Client: The target is a DUF5405 domain-containing protein from Yersiniaceae.

Target sequence: MGECPRVIINGVYAIMKTNSTDYILADVKTDKKTRQVYYPSVAVYSSELKLTADIINLCAKRAVFLKTINSIRELMSEGHRIAELCQQAINQLNKESEQ

Starting binder: MTFEEASKIKNELLEKIAEKSDTLEILKEIADYFAKLPAESRKKDSDEELVKLAEKQIEFLKKLL

Predicted structure:
């Protein structure tokens, strides 16, 4: 079996679908020695809503600590933006798994 | 309570906190707490567990008001 389809969220997370019910959340990392990108698994989800909520929280924390957002209202807007990215990724993965 | 109802309550609390105090220190506390809570539940998902986590987030936000 070839590589599972994946969609990259915000440049730092990957969502993969390995069966009809489950999603894998993974980090996006680059091996410094081989320069290859790899995707270590972080968690497995059977709920699209839970997957989305966790990605929102992780990405929002990253944005705050990197100072790309600096207010509570920006935190809320970033959450909405990430939710839209997750929905697009989930739709894409579901479309690809039907093929 | 549904996840959608919990999300509405969270957004209302975030708006109130923003009106009262919108400092980087408070922002970092919120972001850190929200990202920390899902860790143990990531291996097993249910809507009930998701709502329970949202309730903990709501209680945290109420303490900031």
């Amino acid at each position: 079996m070839g590589e599972c389809p994946r969609v990259i969220i915000n440049g730092v997370y990957a969502i993969m679908k390995t069966n009809s019910t489950d999603y894998i959340l993974a980090d996006v990392k680059t091996d410094k020695k081989t320069r290859q990108v790899y995707y270590p698994s972080v968690a497995v989800y059977s709920s699209e809503l839970k997957l989305t909520a966790d990605i929102i929280n992780l990405c929002a924390k990253r944005a705050v600590f990197l100072k790309t957002i600096n207010s509570i209202r920006e935190l809320m807007s970033e959450g909405h933006r990430i939710a839209e990215l997750c929905q697009q990724a989930i739709n894409q993965l579901n479309k690809e798994s039907e093929q | 309570m549904t996840f959608e109802e919990a999300s509405k309550i969270k957004n209302e609390l975030l708006e109130k906190i923003a009106e009262k105090s919108d400092t980087l220190e408070i922002l970092k506390e919120i972001a850190d707490y929200f990202a920390k809570l899902p860790a143990e539940s990531r291996k097993k998902d249910s809507d009930e567990e998701l709502v329970k986590l949202a309730e903990k987030q709501i209680e945290f936000l109420k303490k900031l008001l």

Consultant: All the structures and binding outcomes here are computed predictions, not measurements.

Client: The first trial swaps binder Glu15 to Gly and Ala18 to Leu. Both sit in helix 1, where Glu15 forms a salt bridge with target Arg73 and touches Met76, and Ala18 rests on target Ile72.

Consultant: The variant ranks far lower than the start, which remains the running best. No reliable bound arrangement emerges. Glycine cannot make the salt bridge and tends to loosen helices, while leucine may be too bulky beside Ile72.

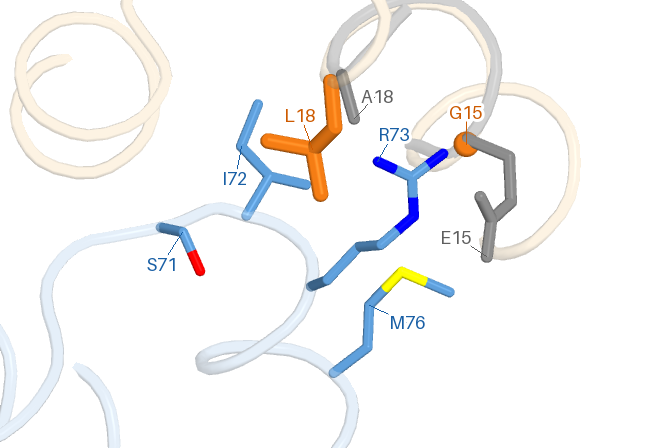
Ala18 to Leu and Glu15 to Gly are overlaid on the earlier pose, with old side chains gray, new ones orange, and target Ile72, Arg73 and Met76 blue. Here and below, any dashes link polar atoms that lie close in one sampled model; the text goes by what most predictions agree on, which may be fewer bonds.

Client: What about Ser21 to Met in a loop, with Lys28 to Phe in helix 2? The originals only graze target Ile72 and Val64, respectively.

Consultant: Predicted affinity decreases sharply, and the binder cannot be placed with confidence. Such faint original contacts don't explain a loss this large.

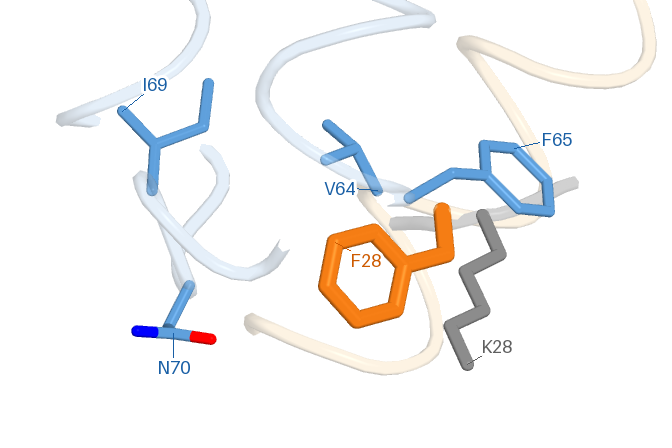
Lys28 to Phe is overlaid on the earlier pose near target Val64, Phe65, Ile69 and Asn70.

Client: Next come Asp22 to Thr and Pro38 to Arg. Loop residue Asp22 lies against target Ser71 and Ile72, hydrogen bonding to the latter's backbone. Pro38, in helix 2, meets target Asp54.

Consultant: This ranks about level with the start, so neither swap is kept. Thr22 retains only the packing on Ile72, while Arg38 reaches target Leu58 as well as Asp54. A loss and a gain may be cancelling.

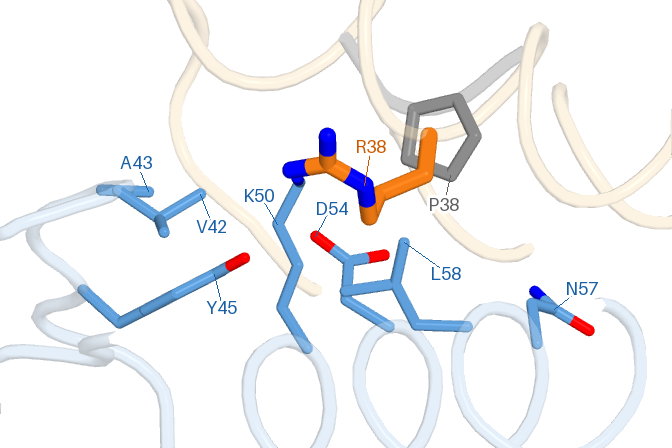
Pro38 to Arg is shown with target residues including Asp54, Asn57 and Leu58.

Client: And Asn11 to Glu with Pro38 to Ser? Asn11, in helix 1, leans on target Met76, and Pro38 on target Asp54.

Consultant: That pair comes out far ahead in the prediction and becomes the running best. Glu11 keeps the Met76 contact and adds a hydrogen bond to target His80. Ser38 hydrogen bonds to Asp54 and touches target Asn57. A hydroxyl can donate to a carboxylate as proline cannot, and removing proline may also relax helix 2, but the credit can't be divided between the swaps.

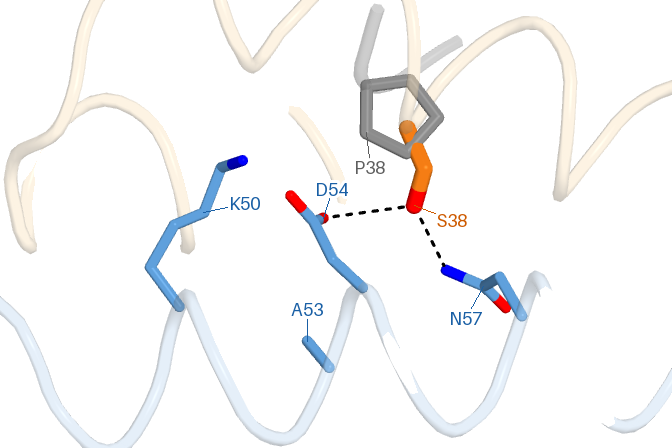
Pro38 to Ser appears beside target Lys50, Ala53, Asp54 and Asn57.

Client: On that design, how do Leu14 to Ile and Ala39 to Glu fare? Leu14, in helix 1, contacts target Ile72 and Met76. Ala39, in helix 2, has no steady partner.

Consultant: They are predicted to strengthen binding, and both carry forward. Ile14 touches only Met76, and Glu39 reaches target Leu58. Nearby, binder Ile26 and Ile30 gain contacts with target Ile72 and Leu75, respectively, and binder Asp22 bonds to the backbone of target Arg73. Although some other contacts go, the hydrophobic surfaces may fit together better.

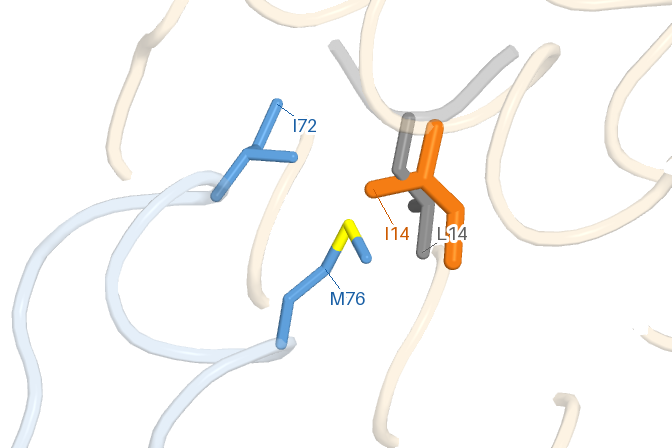
Leu14 to Ile is shown against target Ile72 and Met76.

Client: Now take Leu24 to Pro and Ser38 to Pro, both in helix 2. Leu24 rests on target Asn70, and Ser38 hydrogen bonds to target Asp54 and Asn57.

Consultant: This ranks far lower than the running best. Pro24 hardly reaches Asn70, Pro38 touches Asp54 without those bonds, and binder Ala35 and Glu39 leave target Leu58. Proline lacks the backbone hydrogen that helices rely on, so distortion probably adds to the damage.

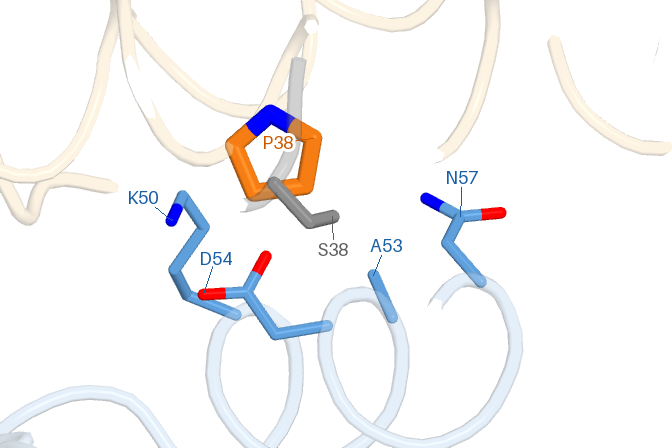
Ser38 to Pro is drawn with target Lys50, Ala53, Asp54 and Asn57.

Client: What happens with Ala35 to Ser and Leu50 to Pro? Ala35, in helix 2, touches target Leu58 and Lys61. Leu50, in helix 3, lies against target Leu49 and Lys50.

Consultant: The variant is predicted to bind more weakly. Ser35 keeps only Lys61, whereas Pro50 retains both partners. Strain from proline in helix 3 is plausible, as is a poorer match between polar serine and Leu58.

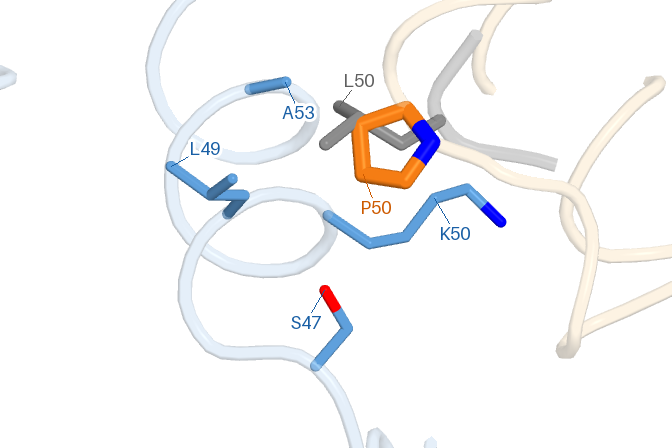
Binder Leu50 to Pro appears with target Ser47, Leu49, Lys50 and Ala53.

Client: How about Phe34 to Leu in helix 2 and Glu49 to Arg in helix 3? Phe34 contacts target Asn57, and Glu49 just brushes target Lys50.

Consultant: They come out far behind in the prediction, with no trustworthy model of the complex. The aromatic ring may fill space that leucine cannot, or arginine may be repelled by Lys50.

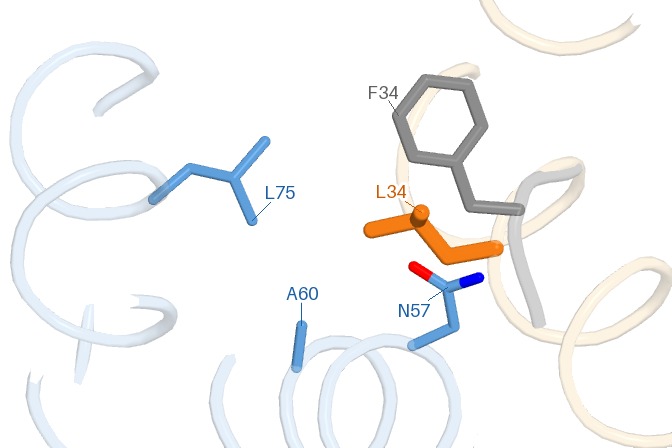
Phe34 to Leu is overlaid on the earlier pose beside target Asn57, Ala60 and Leu75.

Client: Suppose the swaps are Glu11 to Phe and Ile14 to Leu. Both old residues touch target Met76, and Glu11 also bonds to target His80.

Consultant: Predicted affinity hardly changes, and the running best stands. Phe11 stays on Met76 without the hydrogen bond, and Leu14 spans target Ile72 and Met76. The His80 bond therefore seems dispensable here, perhaps because hydrophobic packing compensates.

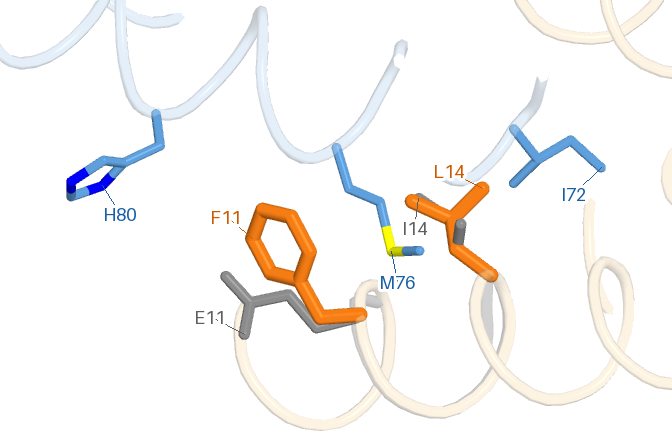
Ile14 to Leu and Glu11 to Phe are shown with target Ile72, Met76 and His80.

Client: Another trial pairs Arg42 to Thr with Glu49 to Asp. Arg42, in the loop after helix 2, lies on target Val42 and Ala43, while Glu49 skims target Lys50.

Consultant: The ranking is essentially unchanged, so neither is adopted. Thr42 scarcely reaches Val42, but Asp49 settles against Lys50, and binder Lys44 forms a salt bridge with target Asp22. These gains may offset what the shorter threonine gives up.

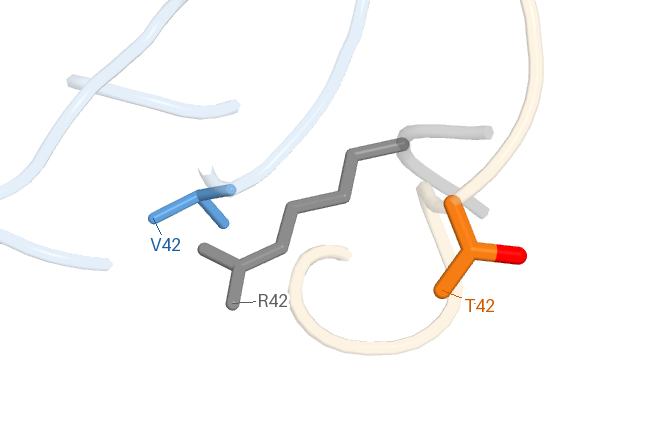
Arg42 to Thr is shown near target Val42, with the old binder overlaid on the new pose.

Client: What of Leu37 to Val and Asp45 to Asn? Leu37, in helix 2, makes no lasting target contact. Loop residue Asp45 touches target Tyr45 and hydrogen bonds to target Ser46.

Consultant: This design is predicted to bind more tightly and becomes the running best. Val37 still has no steady partner. Asn45 hydrogen bonds along target Val44, Ser46 and Ser47, largely through backbone atoms, and to target Lys50. Binder Arg42 gains a hydrogen bond to Tyr45 and a salt bridge with target Asp54. Unlike aspartate, asparagine has a side chain that can donate to a backbone carbonyl, which may suit this strand edge, though Val37 could contribute indirectly.

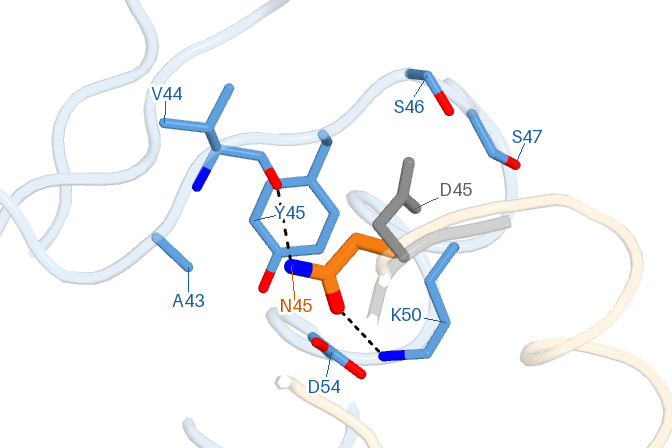
Asp45 to Asn appears among target Val44, Tyr45, Ser46, Ser47 and Lys50.

Client: From there, what do Glu11 to Lys and Leu53 to Tyr do? Glu11 engages target Met76 and His80, and Leu53, in helix 3, rests on target Lys50.

Consultant: They are predicted to weaken binding. Lys11 keeps Met76 but not the His80 bond, and Tyr53 stays on Lys50. Binder Arg42 also loses its bonds to target Tyr45 and Asp54. A positive charge may be unwelcome near His80, or the larger ring may disturb the loop.

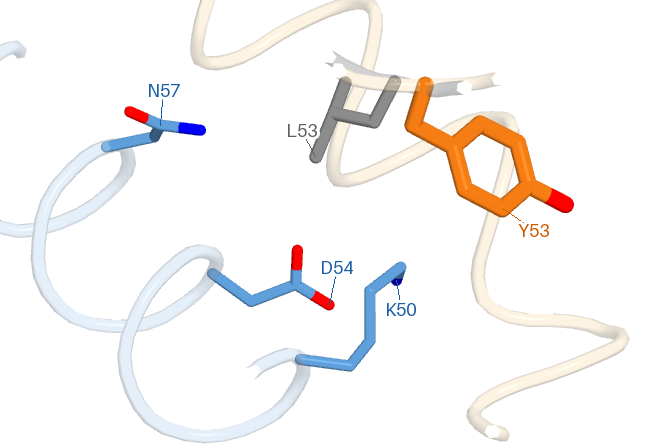
Leu53 to Tyr is drawn with target Lys50, Asp54 and Asn57.

Client: And Phe34 to Leu with Ser46 to Lys? Phe34 now only grazes target Asn57, while the binder's loop residue Ser46 lightly touches target Ser46, Ser47 and Lys50.

Consultant: Predicted affinity decreases steeply, and no dependable pose is found. Both trials with Leu34 end this way, suggesting that the ring supports the binder's shape. However, both also add positive charge near Lys50, so the cause stays open.

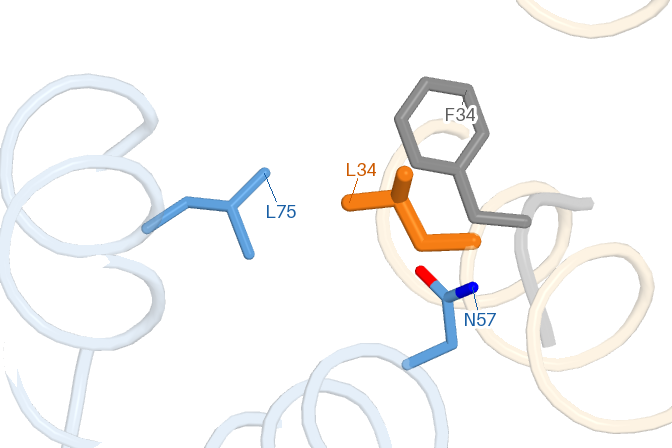
Phe34 to Leu is overlaid on the earlier pose near target Asn57 and Leu75.

Client: Then consider Phe34 to Arg with Leu50 to Gln. Phe34 has that faint contact with target Asn57, and Leu50 sits on target Leu49 and Lys50.

Consultant: The pair ranks far lower. Arg34 packs against Asn57, but Gln50 keeps just a slight contact with Lys50. The binder shifts, taking its Glu11 away from target Met76 and His80. Making two hydrophobic positions polar probably undermines the packing that holds the helices in place.

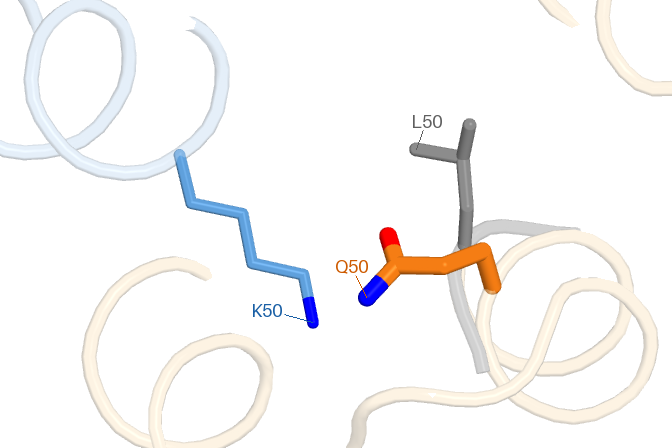
Leu50 to Gln is shown by target Lys50, with the old binder overlaid on the new pose.

Client: How do Glu11 to Thr and Ser38 to Tyr compare? Glu11 contacts target Met76 and His80, while Ser38 bonds to target Asp54 and touches Asn57.

Consultant: They come out far behind the running best in the prediction. Thr11 hardly meets Met76, and Tyr38 lies on Asp54 and target Leu58 without serine's hydrogen bond. Binder Arg42 loses its salt bridge too. Threonine may be too short, and tyrosine may crowd Arg42 aside.

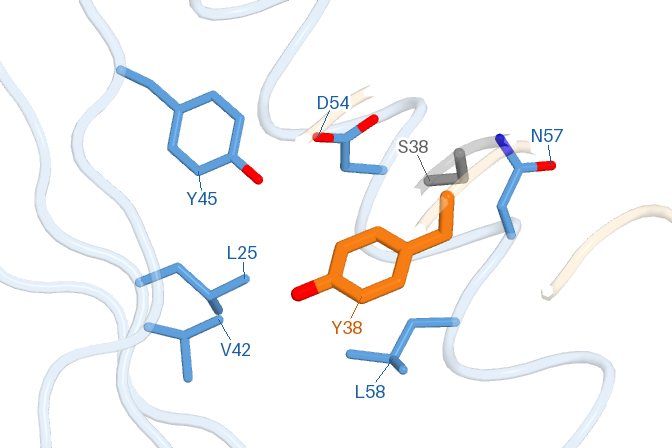
Ser38 to Tyr appears with target residues including Tyr45, Asp54, Asn57 and Leu58.

Client: What about Ile14 to Leu with Leu53 to Val? Ile14 touches target Met76, and Leu53 touches target Lys50.

Consultant: The variant ranks about the same and isn't kept. Leu14 and binder Ile17 regain target Ile72 as binder Ile26 loses it, and Val53 only skims Lys50. The patch around Ile72 seems to accept either packing arrangement.

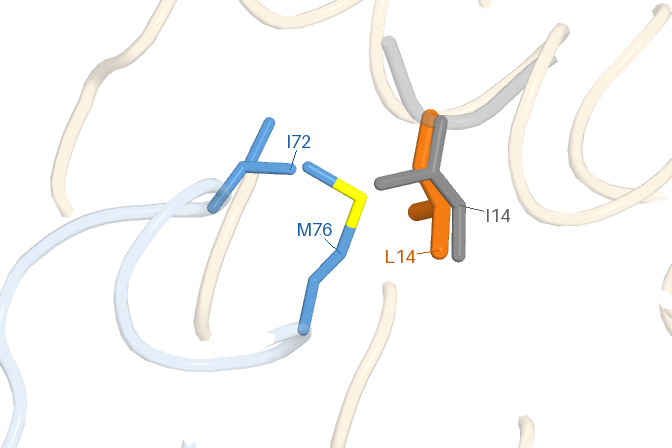
Ile14 to Leu is drawn against target Ile72 and Met76.

Client: Which design is best overall?

Consultant: The one carrying Asn11 to Glu, Leu14 to Ile, Leu37 to Val, Pro38 to Ser, Ala39 to Glu and Asp45 to Asn. It ranks far higher than the start, and its interface is predicted with confidence.

Final binder: MTFEEASKIKEELIEKIAEKSDTLEILKEIADYFAKVSEESRKKNSDEELVKLAEKQIEFLKKLL

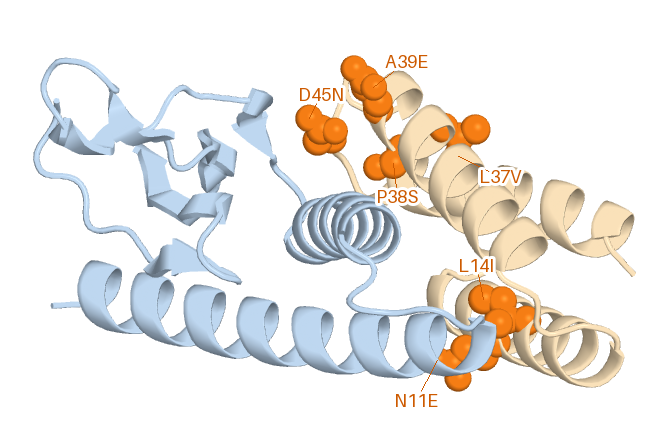
The whole final complex shows the target in pale blue and the binder in pale orange, with side chains that differ from the start as orange spheres.

Client: So what does this target want from a binder?

Consultant: The predictions favor hydrophobic cover for target Ile72, Leu75 and Met76, supplied by binder Ala18, Ile26, Leu27, Ile30 and either isoleucine or leucine at 14. At the rim, binder Glu15 pairs with target Arg73, and binder Asp22 holds the adjacent backbone. Position 11 suits glutamate, which reaches target His80, though phenylalanine is tolerated alongside Leu14.

On the more polar side, they favor a small hydrogen bond donor at binder position 38 facing target Asp54, supported by Arg42, and asparagine at 45 along target Val44 to Ser47. Leucine at binder position 50 covers target Leu49 and Lys50, and Phe34 seems worth keeping despite its slight contact.

Because the swaps come in pairs, individual cautions are inferences. The predictions disfavor proline or glycine in the contacting helices, polar replacements at 34 and 50, and added positive charge near target Lys50 or His80. They also argue for care with bulky replacements at binder positions 18, 21, 28 and 53, and with tyrosine at 38.